An arginine on a strand of the target offers its positive charge to an approaching binder, close to a patch of hydrophobic side chains. The target is topoisomerase II from Gammaproteobacteria, possibly a single domain of it, and the binder is a nanobody. All structures and binding effects here are computed, not measured.

Target sequence: MQELIIDVALPAERYLAWYRGSAQRVLMHSRDGRRVSLPAHHLRPFLSHDGVYGSFVMRFTDDGKLLSLERLDG

Starting nanobody: QVQLVESGGGSVQAGGSLRLSCVASGDTFSVKSYGWFRQAPGKEREGVAALDVSGGSTYYADSVKGRFTVSLDNAKNTVYLQMNSLKPEDTALYYCAATKREIYLVGQASSYAYWGQGTQVTVSA

Co-folded model of the target and the binder:
């Protein structure tokens, strides 16, 4: 099992562009420097009026299948 | 199952260009991502470029960004890697790879299940 942390700061107007189909994936770096491509729909449960903000733990199988995406407390 | 056959490798002087092709056959409708990887003698295999089939998003290693372009011709089931401004450090065996799974970690070879045999690219000073 692999685990990494991403820090997300996406204002609502940028997320709405994804929701309307203008962008399908968010490109970012994890805290340990790995490049992450995350389909935008995974962030939908965390959307607020201000957008998506927070730190998240992503967990994967050893061959890269996504197992979970959870908000870090704090 | 997915079969991949690379072609287009060869020798070129620094500053030159090459275009690699990768013809996919078999269950290509199920493929979600194609990737290009390379391995130089004595080094670990590294991700060079990748393409997400459904959205057309592309990803590049920092060492090749701005010089290499990955593309897909769906009608021909062929993935291309256009390599411009080649440098001696680009010398490697280049592999085409495919997966039927969603990719979350860019450039991770373990995420790809299907591999070609590779095509050699040699760039002389």
């Amino acid at each position: 099992m692999q685990e990494l942390i991403i820090d997300v700061a996406l204002p609502a107007e940028r997320y709405l562009a994804w929701y309307r189909g203008s962008a399908q994936r968010v490109l970012m770096h994890s805290r340990d420097g790995r490049r992450v491509s995350l389909p935008a729909h995974h962030l939908r449960p965390f959307l607020s009026h201000d957008g998506v903000y927070g730190s998240f733990v992503m967990r994967f199988t050893d061959d890269g299948k996504l197992l979970s995406l959870e908000r870090l407390d704090g | 199952q997915v079969q991949l056959v690379e072609s287009g490798g060869g020798s070129v002087q620094a500053g030159g260009s090459l275009r690699l092709s990768c013809v996919a056959s078999g269950d290509t409708f199920s493929v979600k991502s194609y990737g290009w990887f390379r391995q130089a003698p004595g080094k670990e295999r590294e991700g060079v470029a990748a393409l997400d089939v459904s959205g057309g998003s592309t990803y590049y290693a920092d060492s090749v960004k701005g010089r290499f372009t990955v593309s897909l011709d769906n009608a021909k089931n062929t993935v291309y890697l256009q390599m411009n401004s080649l440098k001696p450090e680009d010398t490697a065996l280049y592999y085409c790879a495919a997966t039927k799974r969603e990719i979350y970690l860019v450039g991770q070879a373990s995420s790809y299940a299907y591999w070609g045999q590779g095509t050699q690219v040699t760039v002389s000073a």

Numbering runs sequentially along each chain, not by an antibody scheme. Residues belong to the nanobody unless marked as the target's. Initially, Asp52 and Glu102 form salt bridges with that arginine, target Arg25, while Tyr104 and Val106 in CDR3 pair backbones with target Ser37 and Arg35. Each round alters the parent sequence, the best design so far.

## Round 1

What do Lys32Asp in CDR1 and Ser110Val in CDR3 do?

Result: Computed binding goes up, and both are kept. Asp32 grazes target Arg25, where lysine had no steady contact, while Val110 loses serine's faint contacts with target Asp62 and Asp63. An acid plausibly suits the arginine, but the pose also shifts, obscuring the cause.

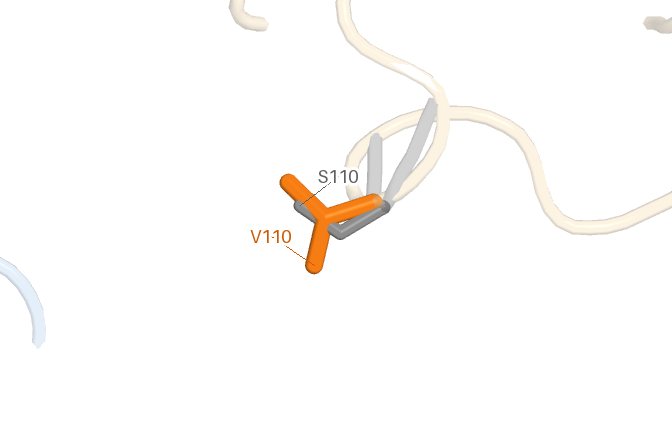
Ser110Val, with the old binder laid onto the new pose: old side chain gray, new orange, and no target residue (otherwise blue) near enough to draw. These views use one predicted model apiece and draw its polar contacts as dashes; the text counts only contacts that most of the models share.

## Round 2

How do Tyr104Ser and Leu105Asn in CDR3 fare?

Result: Computed binding goes down sharply, and the parent sequence stays. In the shifted pose, Tyr104 lies against target Arg25 and Ser37, and Leu105 against target Arg34 and Val36. The variant has no reliable pose; small polar side chains probably cannot replace that packing.

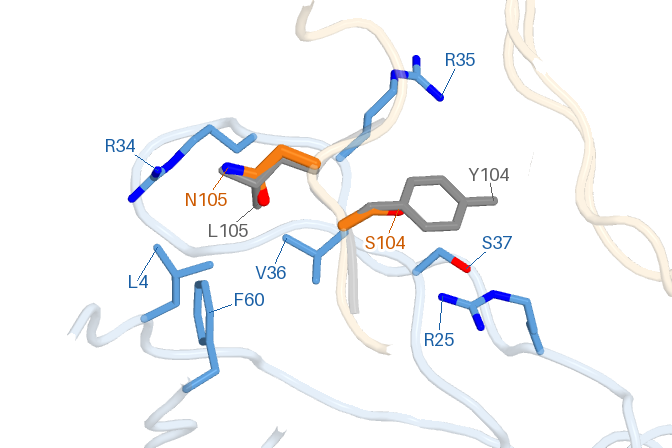
Tyr104Ser and Leu105Asn near target Arg25, Arg34, Val36 and Ser37.

## Round 3

What follows from Asp52Glu and Tyr59Trp in CDR2, plus Leu105Phe?

Result: Computed binding goes up, so all three carry forward. The longer Glu52 retains the salt bridge to target Arg25 and adds a hydrogen bond to target Ser37. Trp59, like tyrosine, rests on target Arg35, while Phe105 extends leucine's packing to target Leu4 and Phe60. Any of them could contribute.

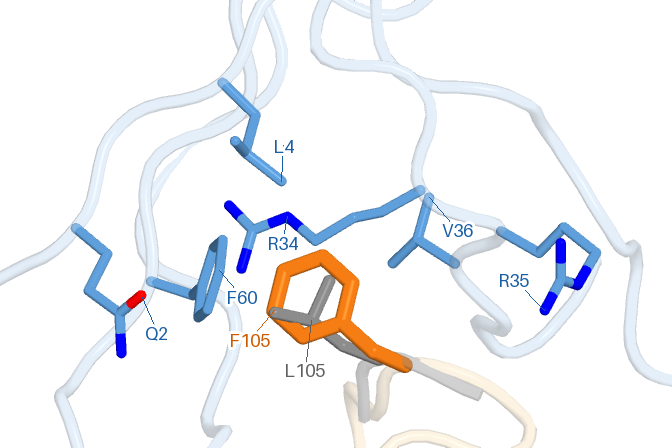
Leu105Phe among target Leu4, Arg34, Val36 and Phe60.

## Round 4

What happens with Glu102Gly, Tyr104Phe and Val106Trp?

Result: The trio sends computed binding far down and is discarded. In the parent sequence, Glu102 hydrogen-bonds to target His42, Tyr104 to target Ser37, and Val106 touches target Leu27. With no dependable pose, this round cannot single out a cause.

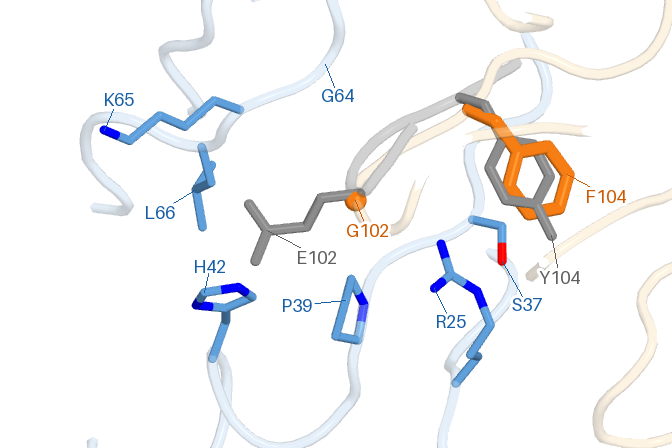
Glu102Gly and Tyr104Phe with target Arg25, Ser37, Pro39 and His42.

## Round 5

How does the interface respond to Ile103Leu and Tyr104Asn?

Result: Computed binding goes down steeply; neither is kept. Ile103 normally nestles among target Leu38, Met58, Phe60 and Leu66. The variant cannot be placed reliably, perhaps because leucine fits this hydrophobic pocket differently, or because position 104 loses its ring.

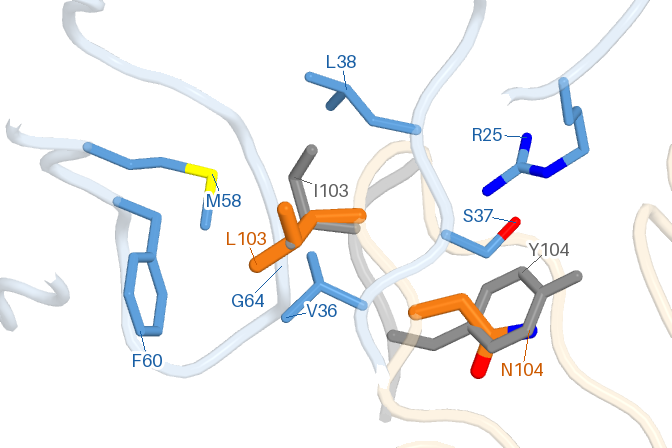
Ile103Leu and Tyr104Asn beside target Arg25, Leu38, Met58 and Phe60.

## Round 6

What does Ser54Arg in CDR2 do alone?

Result: Computed binding is about unchanged, and the parent sequence stands. Serine brushes target Gln24 and arginine brushes target Ala23, suggesting a peripheral position.

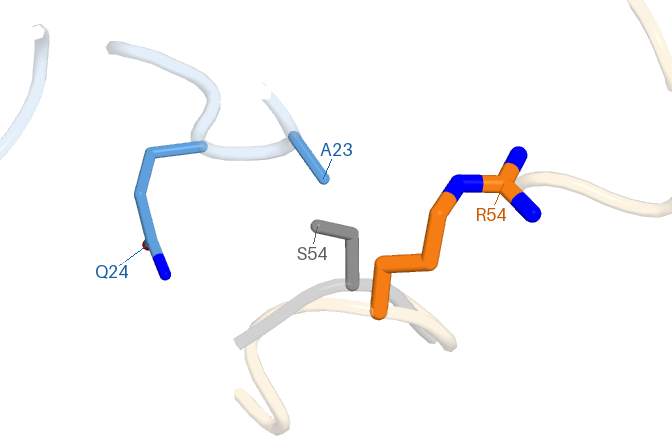
Ser54Arg near target Ala23 and Gln24.

## Round 7

What comes of Asp32His, Glu102Phe and Tyr104Trp?

Result: Computed binding goes far down, and the set is dropped. It removes the acid at 32, by now salt-bridged to target Arg25, and enlarges residues lying against target Pro39 and Ser37. No trustworthy pose emerges; lost charge and crowding are both plausible causes.

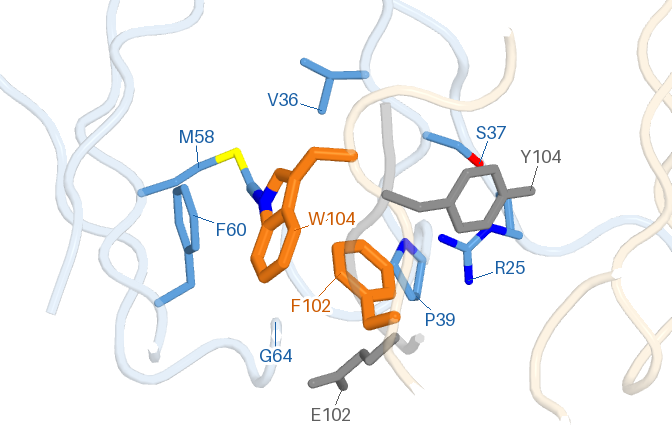
Glu102Phe and Tyr104Trp with target Arg25, Ser37, Pro39 and Phe60.

## Round 8

Where do Ser54Lys and Glu102Asp lead?

Result: Computed binding goes down, leaving the parent sequence in place. Lys54 gains packing against target Ala23, but the shorter Asp102 lacks glutamate's hydrogen bond to the backbone of target Leu66. Asp32 also loses its salt bridge to target Arg25, and either loss may matter.

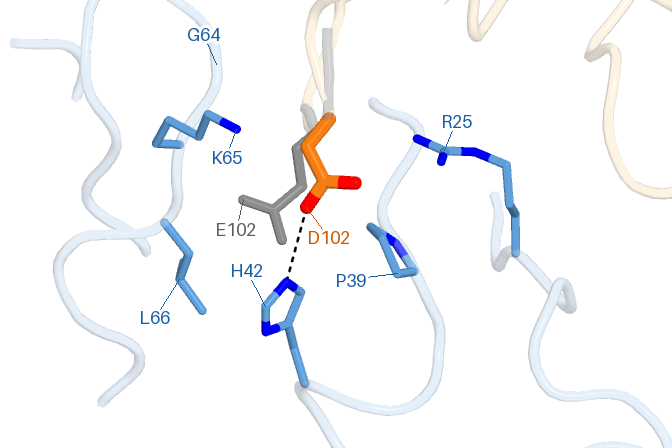
Glu102Asp beside target Arg25, His42 and Leu66.

## Round 9

Does Arg101Lys in CDR3 change anything?

Result: Computed binding holds roughly level, so Arg101 stays. Arginine leans on target Asp63 and Gly64; lysine keeps the former contact and hydrogen-bonds to the backbone of target Asp62. Glu102 loses its bond to target Leu66, suggesting that this bond is dispensable.

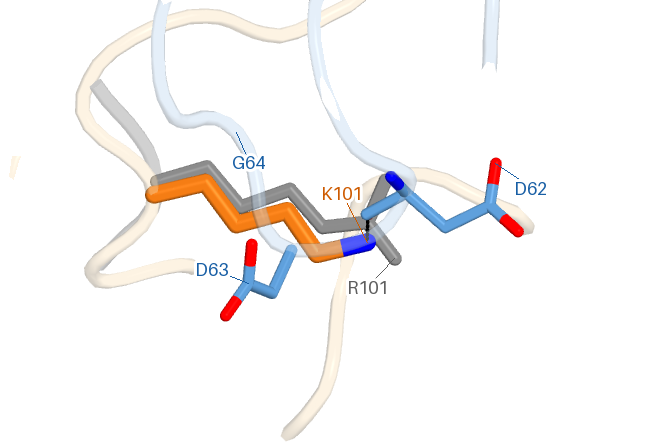
Arg101Lys with target Asp62, Asp63 and Gly64.

## Round 10

What is the effect of Glu102Gly by itself?

Result: Computed binding goes up, and glycine joins the parent sequence. It keeps the backbone hydrogen bond to target Arg25 but gives up contacts with target Pro39, His42, Gly64 and Leu66. Although Arg101 loses packing, Asp32, Lys100 and Ile103 gain it against target Arg25, Asp63 and His42, respectively. A small, flexible residue may let the loop settle better.

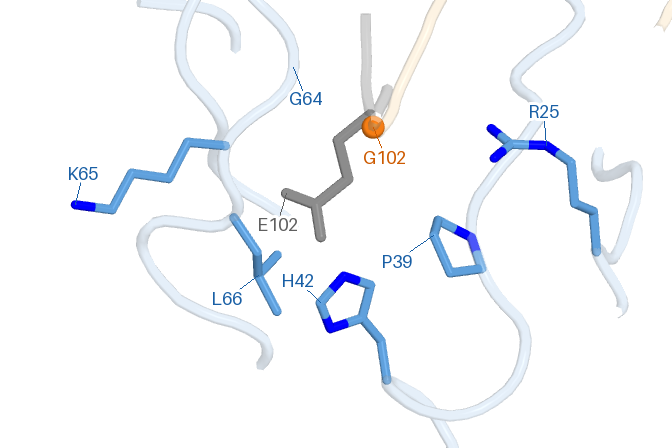
Glu102Gly near target Arg25, Pro39, His42 and Gly64.

## Round 11

How do Ser54Ile and Gly102Ser perform?

Result: With this pair computed binding goes down, and neither is retained. Position 54 still only skims the target, and Ser102 keeps the backbone bond. Arg101 regains contacts, but Asp32 and Glu52 stop packing against target Arg25, as does Lys100 against target Asp63. Serine may partly undo the arrangement glycine allows.

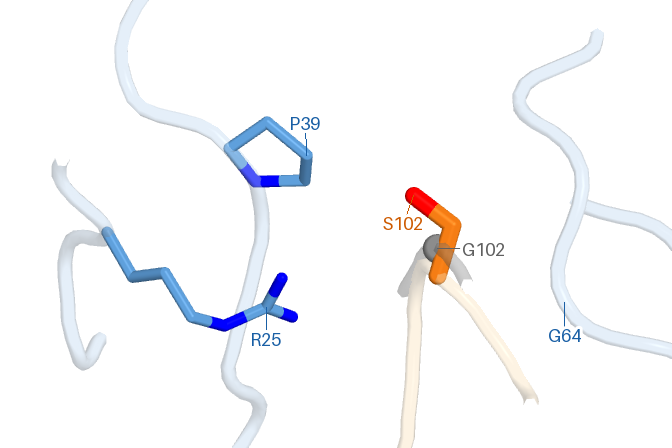
Gly102Ser with target Arg25, Pro39 and Gly64.

## Round 12

What about Tyr104Phe with Phe105Leu?

Result: Computed binding goes up, and both are adopted. Phe104 preserves tyrosine's contacts with target Arg25 and Ser37, so the hydroxyl appears unnecessary. Leu105 loses target Leu4 but still meets target Gln2, Arg34, Val36 and Phe60. These contacts do not explain the gain.

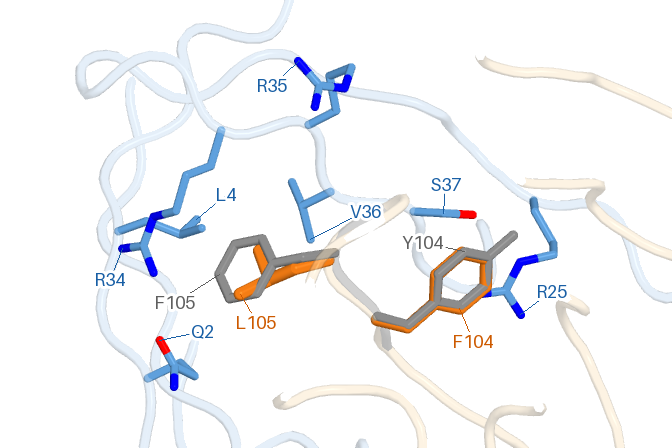
Tyr104Phe and Phe105Leu among target Leu4, Arg25, Val36 and Ser37.

## Round 13

What do Arg101Pro, Phe104Leu and Val110Pro do together?

Result: They drive computed binding far down and are discarded. Leu104 holds target Ser37 but loses the ring's packing on target Arg25. Position 101 remains marginal, Pro110 loosens from target Asp62, and Lys100 loses its salt bridge to target Asp63. The missing ring or proline's backbone constraints could be responsible.

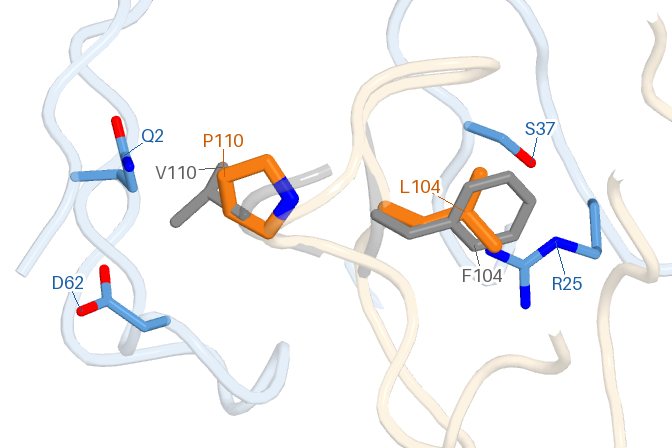
Phe104Leu and Val110Pro near target Arg25, Ser37 and Asp62.

## Round 14

How does the design respond to Asp32Tyr and Ile103His?

Result: Computed binding goes down heavily, and the parent sequence remains. Tyrosine cannot reproduce Asp32's salt bridge to target Arg25, and polar histidine probably suits Ile103's hydrophobic pocket poorly. Without a reliable pose, both explanations are tentative.

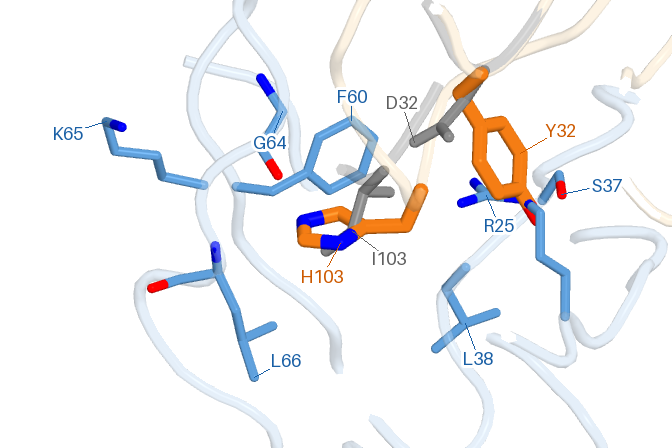
Asp32Tyr and Ile103His laid onto the earlier pose, with target Arg25, Leu38, Phe60 and Leu66.

## Round 15

What follows from Ser57Asp in CDR2 and Phe104Asp?

Result: Computed binding goes down sharply, with no credible pose, and both are dropped. Ser57 has no steady target contact, so suspicion falls on losing Phe104's packing. Even beside target Arg25, an acid seems unable to replace the ring.

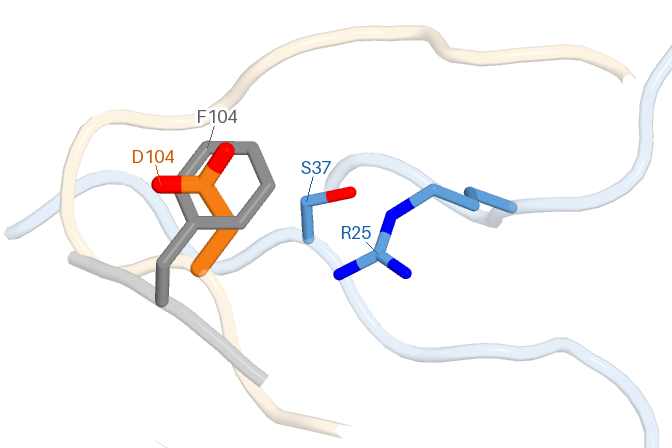
Phe104Asp beside target Arg25 and Ser37.

## Round 16

How do Val106Trp and Ser111Gly in CDR3 fare?

Result: Computed binding goes far down; neither is kept. Trp106 retains valine's contacts with target Arg35, and Gly111 turns a faint contact with target Asp62 into a backbone hydrogen bond. Val110 gains packing, but Trp59 leaves target Arg35 and Ile103 loses target His42 and Met58. Tryptophan's bulk may displace its neighbours, which would also fit round 4.

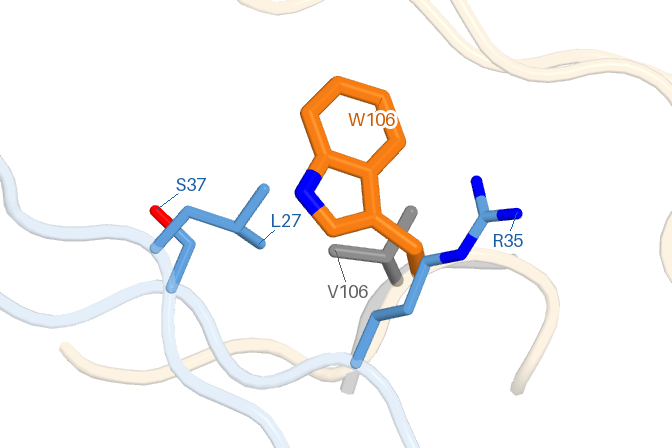
Val106Trp with target Leu27, Arg35 and Ser37.

## What the target wants

The best design comes from round 12, with computed binding far above the start.

Final nanobody: QVQLVESGGGSVQAGGSLRLSCVASGDTFSVDSYGWFRQAPGKEREGVAALEVSGGSTWYADSVKGRFTVSLDNAKNTVYLQMNSLKPEDTALYYCAATKRGIFLVGQAVSYAYWGQGTQVTVSA

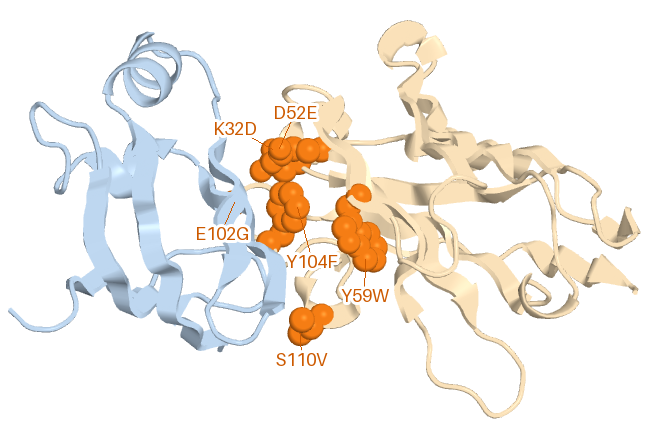
The final complex, target pale blue and binder pale orange, with side chains that differ from the start as orange spheres.

The predictions favor surrounding target Arg25 with acids at 32 and 52, glycine at 102, and phenylalanine or tyrosine at 104. They favor isoleucine at 103 in the hydrophobic pocket, leucine or phenylalanine at 105 against target Val36 and Phe60, and backbone pairing from 104 and 106 to the target strand. Compact Val106 and aromatic Trp59 share target Arg35, while Lys100 pairs with target Asp63.

Positions 54 and 101 show little predicted gain from the residues tried. Designs that remove the ring at 104, replace Ile103 or Asp32, or put tryptophan at 106 all have much lower computed binding. Each of these is tested only alongside other substitutions, but the predictions favor avoiding them.